Designing a helical minibinder against a PadR family regulator

How can a pair of helices hold a surface that mixes aromatic rings with charged side chains? Rings offer area to pack against, while charged groups need either water or a suitably placed partner. The target posing this problem is a PadR family transcriptional regulator from the PVC group of bacteria, and the binder has 88 residues. All structures and binding outcomes here are computed, not measured.

Target sequence: MSINISQEWIKGTVVPIILKLLAEREMYGYEIIQEVQQRTNQALQWKEGTLYPWLHRLEGDGLITATWSNPEQGRKRKYYKLTRKGAAALHEQVEQWSKFQQAVSVLLLGINPA

Starting binder: SFKKELNKINDEMLEEFFYEYEVQADELKAKGLSKKEFNKELDKMSEKFKKLVKILKSLKYKAKKSPDGEKAIKEFKKEFKELLKKAQ

The two are predicted to dock like this:
């Protein structure tokens, strides 16, 4: 059984995770949901109504771009790709997350950073 | 196996929902709304699809519980076609 992490905690990590996955390769929206679930062993189960508005906001901010596939077979899919601005934002987001989780871990778990 | 086939079909159904979502989001974007109005309309659209995904989850659960897997998959596909019309 996967652990049920509250949506409040999930929302705080959605942006850096989207950017991180798209730094690896282009993905369509449902593929992103599947990758998050698979890699976290179902610990993060994103609701689709949460992901897609964020994809469109990130596109509007120029952090990702999208193109429609034109396959001979199957359904057209909107693939998302990281921009240069998005890659810079990812770096900053990961650094901020690292500092945040270390600070919170001190208070919640009694862990002192090295 | 039945569970693997059901999960594959459910994934294909979700991809169809998100295709419709993306098409409608692009149509909304083409209207030239302000950023504030676009986000408001996008949120409304997202709530609609969230409700449809909830219904799909209950339909999948019903199919999973069926004693006849082949019949259950046929019914699930039929029910999905009706549900998809509501997204369109």
């Amino acid at each position: 059984m996967s652990i049920n992490i509250s949506q409040e905690w999930i929302k705080g990590t959605v942006v850096p995770i989207i950017l991180k996955l798209l730094a690896e390769r282009e993905m369509y929206g449902y593929e992103i949901i599947q990758e998050v679930q698979q890699r976290t062993n179902q610990a993060l189960q994103w609701k689709e109504g949460t992901l897609y508005p964020w994809l469109h906001r990130l596109e509007g901010d120029g952090l990702i771009t999208a193109t429609w596939s034109n396959p001979e077979q199957g359904r057209k899919r909107k693939y998302y790709k990281l921009t240069r601005k998005g890659a810079a934002a990812l770096h900053e987001q990961v650094e901020q997350w690292s500092k945040f989780q270390q600070a919170v871990s001190v208070l919640l778990l009694g862990i002192n950073p090295a | 196996s039945f569970k693997k086939e059901l999960n594959k079909i459910n994934d294909e159904m979700l991809e169809e929902f998100f295709y419709e979502y993306e098409v409608q989001a692009d149509e909304l974007k083409a209207k030239g709304l302000s950023k504030k109005e676009f986000n408001k309309e996008l949120d409304k659209m997202s709530e609609k699809f969230k409700k449809l995904v909830k219904i799909l989850k209950s339909l999948k659960y019903k199919a999973k519980k069926s004693p006849d897997g082949e019949k259950a998959i046929k019914e699930f596909k039929k029910e999905f076609k009706e549900l998809l019309k509501k997204a369109q």

Each round mutates the template, the best design so far, and is compared with it. Mutations are always in the binder.

Round 1. Does E22M weaken or strengthen binding? Prediction: it weakens it greatly. In the first helix, E22 packs against target Y52, W68, K78 and Y80, hydrogen-bonds to H56 and Y80, and forms a salt bridge with K78. The methionine variant has no reliable pose, which suggests that this site needs more than nonpolar packing.

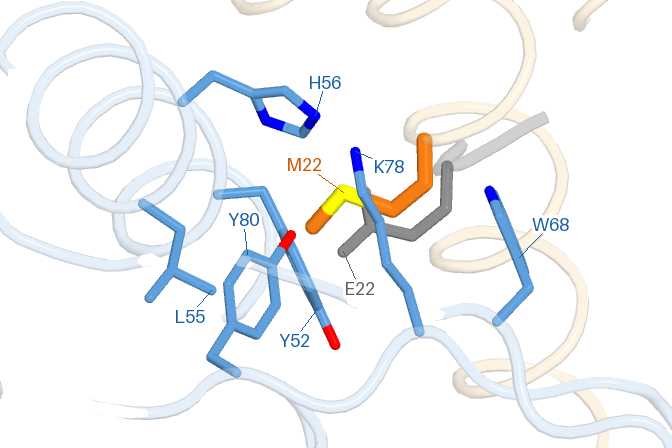
E22M near target Y52, H56, W68, K78 and Y80, with the old side chain gray, the new one orange and target residues blue. Throughout, dashed lines are the polar contacts of just the one model drawn; the text counts only contacts that most of the models share.

Round 2. Does Y21F with D26N reduce affinity? Prediction: yes, affinity seems to decrease. Binder Y21 rests on target Y52, while D26 hydrogen-bonds to W68 and pairs with K78. The mutations remove a hydroxyl and a negative charge, and the pose becomes uncertain. Either loss could be responsible.

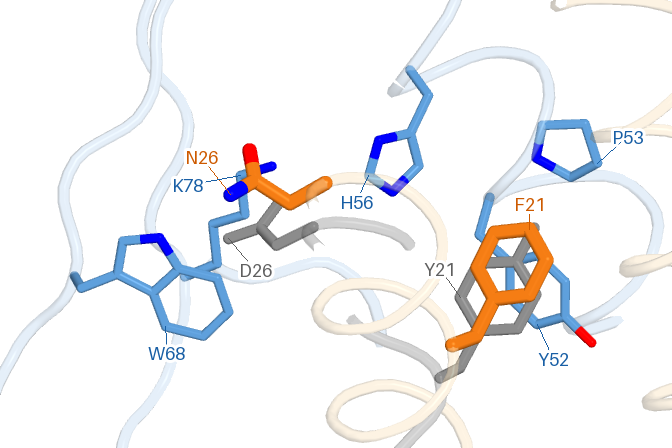
Y21F and D26N with target Y52, P53, H56, W68 and K78.

Round 3. What is the binding consequence of A25R with N39D? Prediction: much reduced binding. Binder A25 lies against target H56, and N39, in the second helix, only grazes R57. No dependable complex emerges. Arginine may crowd H56, but this pair cannot separate the two effects.

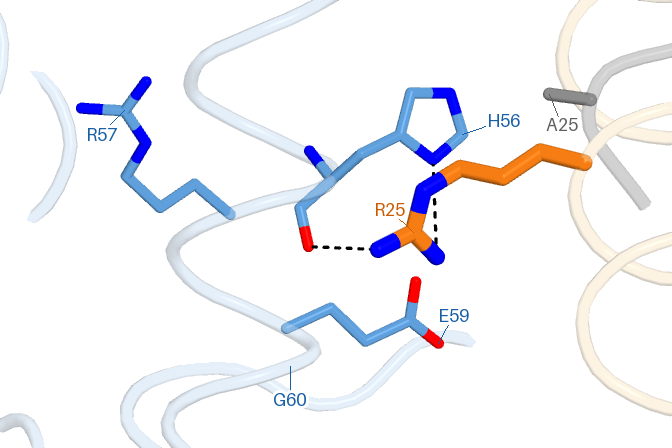
A25R with target H56, R57, E59 and G60.

Round 4. What is the binding outcome of D26E? Prediction: no meaningful shift. The longer acid keeps the salt bridge to target K78 and packs against W68 instead of hydrogen-bonding to it. Side-chain length appears negotiable here. The template keeps D26.

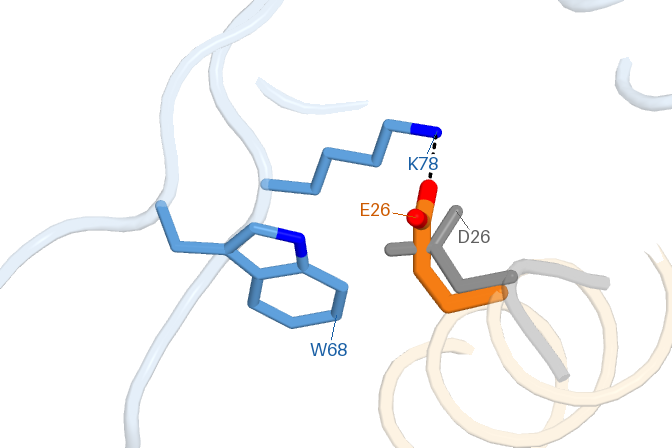
D26E beside target W68 and K78.

Round 5. Does L14T with E22K make a stronger binder, a weaker one, or no change? Prediction: a far weaker binder. Threonine shrinks the side chain that packs on target Y30, and lysine reverses the charge facing K78. The model cannot place this variant confidently. Repulsion is plausible, though L14T may contribute.

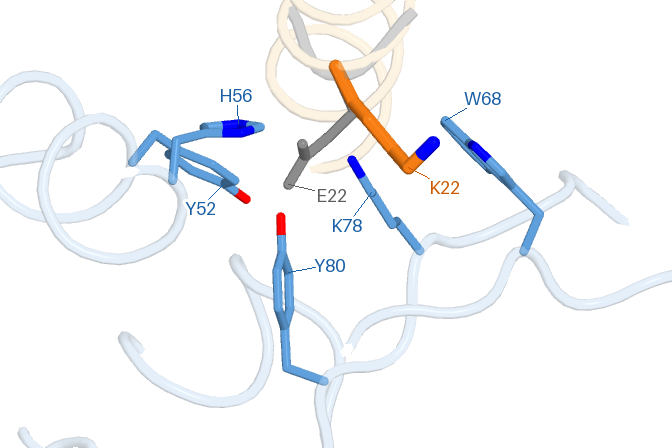
E22K, laid onto the earlier design's pose, with target Y52, H56, W68, K78 and Y80.

Round 6. Does K57Y hurt binding? Prediction: no, binding is essentially unchanged. Binder K57, in the second helix, has no lasting target contact, and tyrosine merely brushes E48. Elsewhere, binder F18 loses target Y30 and E22 loses its salt bridge, at no evident cost. The template stays.

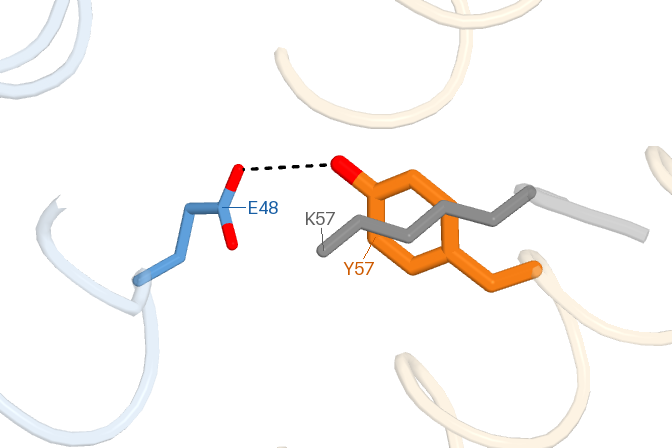
K57Y near target E48.

Round 7. Do E16P and Y21N together weaken or strengthen binding? Prediction: they weaken it sharply. Proline removes the acid paired with target R75 and may distort the first helix. Asparagine removes the ring that meets Y52. With no trustworthy pose, the blame cannot be divided.

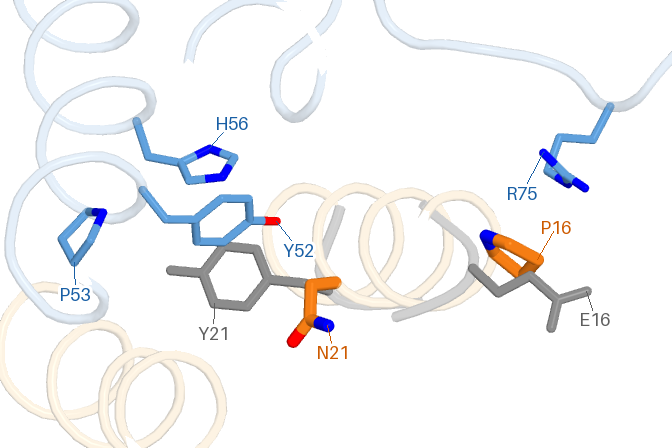
Y21N and E16P with target Y52, P53, H56 and R75.

Round 8. Does D26L reduce affinity? Prediction: yes, it seems to fall. Leucine can supply neither aspartate's hydrogen bond to target W68 nor its salt bridge to K78, and the pose is unresolved. Since glutamate is tolerated and the asparagine variant also suffers, negative charge probably matters here.

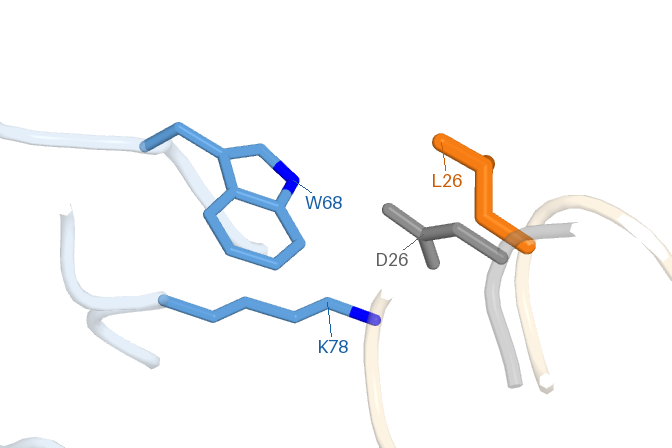
D26L beside target W68 and K78.

Round 9. What is the binding consequence of F18M with K29R? Prediction: enhanced binding. Methionine keeps phenylalanine's packing on target E48 and Y52 but gives up Y30. Arginine trades lysine's salt bridge with E59 for a hydrogen bond to the H56 backbone, and binder E22 loses its salt bridge to K78. A more flexible side chain or the backbone bond could explain the gain. Both mutations enter the template.

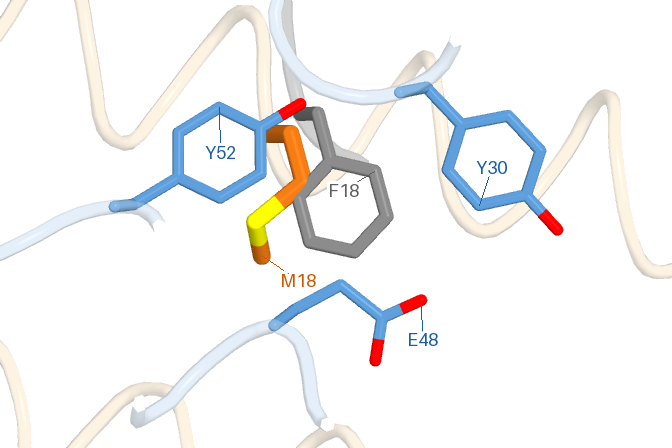
F18M with target Y30, E48 and Y52.

Round 10. What is the binding outcome of E12D with K50N? Prediction: an improvement. Binder E12 hardly reaches target R75, whereas D12 makes a backbone hydrogen bond with that loop residue. In the second helix, N50 lightly touches G49, where lysine has no steady contact. The new bond may help, but neither mutation is tested alone. Both carry forward.

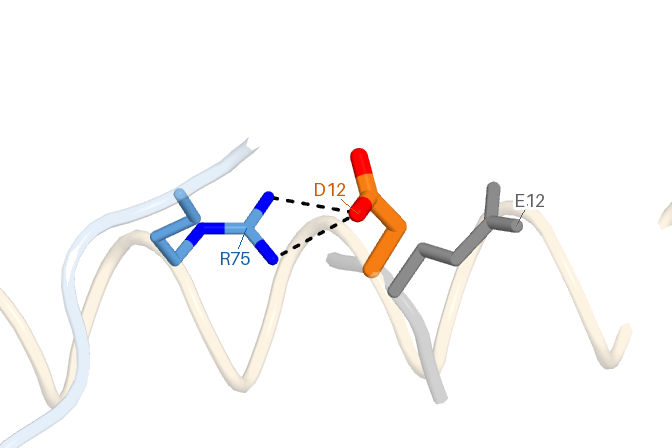
E12D beside target R75.

Round 11. Does D11N give a stronger binder, a weaker one, or no change? Prediction: no appreciable change. Asparagine hydrogen-bonds to and packs on target Y30 just as aspartate does, although binder L14 loses contact with that ring. The charge seems dispensable. D11 remains.

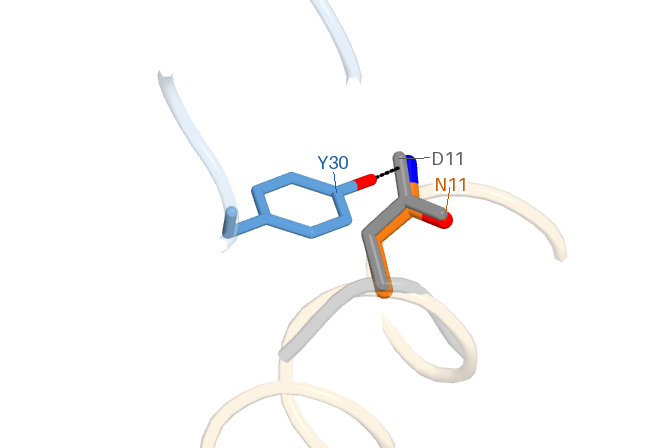
D11N beside target Y30.

Round 12. Does A25R alone hurt binding? Prediction: yes, badly. Replacing the methyl group against target H56 with a long, charged side chain again leaves no credible pose. The spot probably lacks room for arginine, and this mutation could by itself account for round 3.

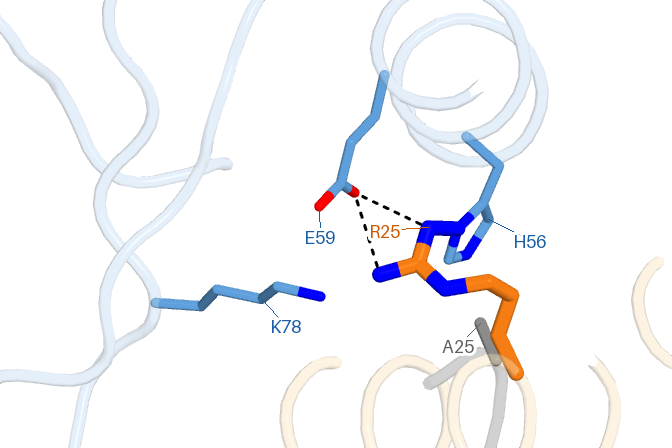
A25R with target H56, E59 and K78.

Round 13. Does E22R weaken or strengthen binding? Prediction: it weakens it severely. The template's E22 sits among target Y52, H56, W68 and K78 and hydrogen-bonds to Y80. Arginine brings bulk and positive charge beside K78, and no convincing complex forms, echoing the lysine variant.

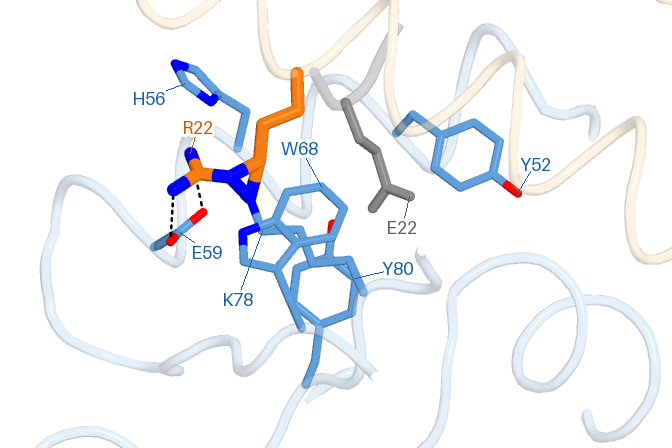
E22R with target Y52, H56, E59, W68, K78 and Y80.

Round 14. Does E22D reduce affinity? Prediction: no, affinity seems to increase. Aspartate keeps contact with target Y52, W68 and K78 and hydrogen-bonds to H56 in place of Y80. Binder Y19 also gains packing on R75. Unlike methionine, lysine or arginine, aspartate preserves the carboxylate, and its shorter reach may seat the helix better. D22 joins the template.

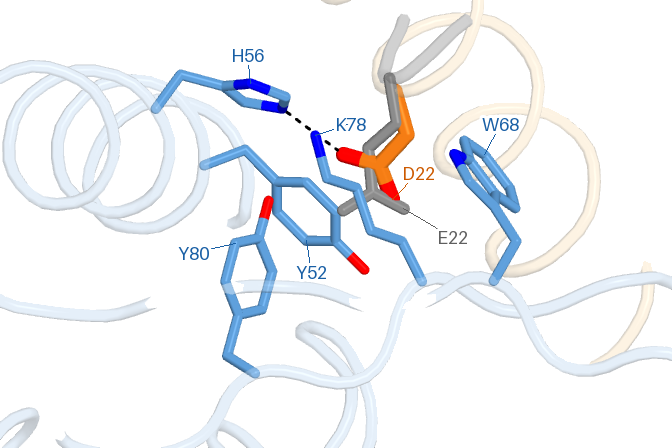
E22D with target Y52, H56, W68, K78 and Y80.

Round 15. What is the binding consequence of S46T? Prediction: enhanced binding. Serine in the second helix scarcely meets target P53, while threonine packs on both G49 and P53. Its added methyl group probably fills space over these compact residues, outweighing a lost contact between binder L14 and target Y30. T46 is kept.

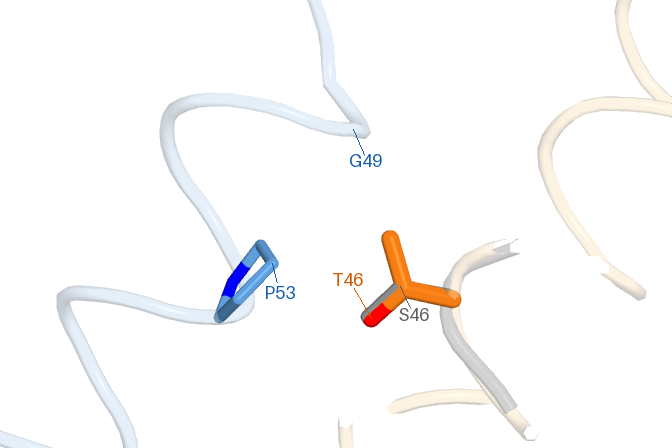
S46T with target G49 and P53.

Round 16. What is the binding outcome of Y21K with T46L? Prediction: a large reduction. Binder Y21 spans target Y52, P53 and H56, but lysine retains only Y52. Leucine stays on P53 and exchanges G49 for Y52. Binder F38 gains contact with H56, while D22 loses it and D11 stops packing on Y30. Either the missing ring or the added bulk could unsettle the interface.

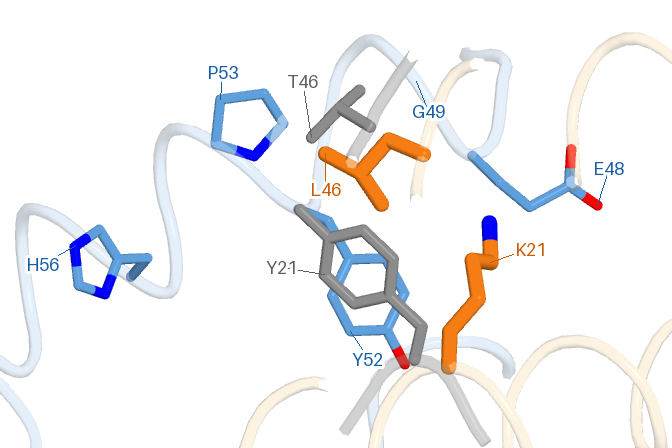
Y21K and T46L with target E48, G49, Y52, P53 and H56.

Round 17. Does D12W yield a stronger binder, a weaker one, or no change? Prediction: a much weaker binder. In this template, D12 holds target R75 through a backbone hydrogen bond and a salt bridge, whereas tryptophan finds no stable contact. Binder E15 also loses its bridge to R75, and M18 and D22 shed some packing. New contacts from binder L14, F17 and D22 apparently cannot make up for releasing the loop.

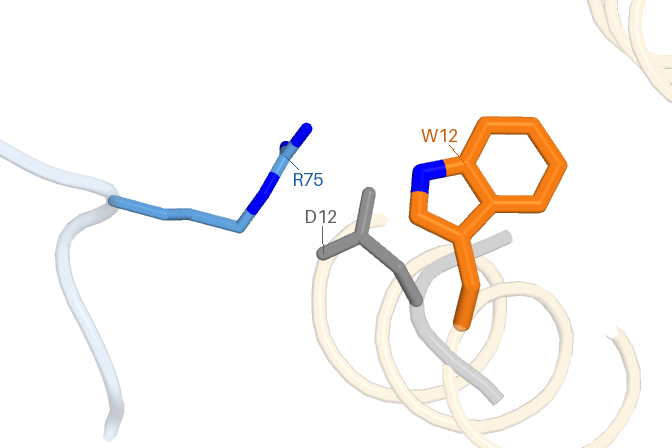
D12W near target R75.

The best design overall is the template from round 15, carrying E12D, F18M, E22D, K29R, S46T and K50N. It has a confidently modelled interface and is predicted to bind far better than the start.

Final binder: SFKKELNKINDDMLEEFMYEYDVQADELRAKGLSKKEFNKELDKMTEKFNKLVKILKSLKYKAKKSPDGEKAIKEFKKEFKELLKKAQ

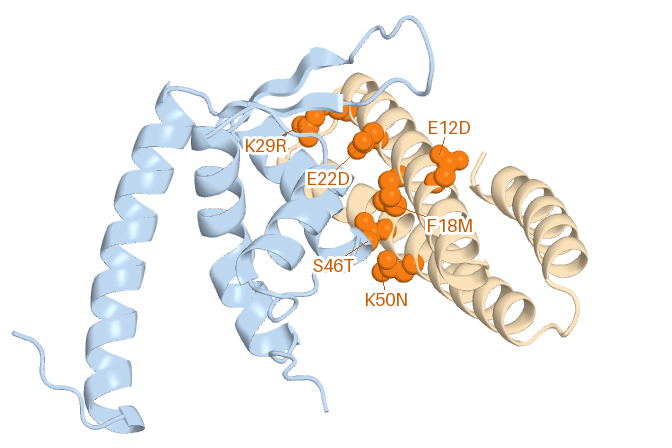
The final complex, with the target pale blue, the binder pale orange and side chains that differ from the start as orange spheres.

What does this target want? The predictions favor acids at binder positions 22 and 26, facing target H56, W68 and K78. Aspartate does best at 22, and either acid serves at 26. They also favor D12, which joins E15 and E16 around target R75, while position 11 accepts an acid or an amide against Y30.

For packing, the predictions favor small alanine at 25 against target H56 and threonine at 46 over G49 and P53. Tyrosine at 21 looks worth keeping, though it is only replaced alongside other mutations. M18, R29 and N50 likewise have support only in pairs. Binder Y19, V23 and L42 add packing, and K35 and D43 add salt bridges, but these go untested.

The predictions disfavor methionine or positive charge at 22, leucine at 26, arginine at 25 and tryptophan at 12. Proline at 16 and leucine at 46 remain suspect, with the evidence coming only from double mutants.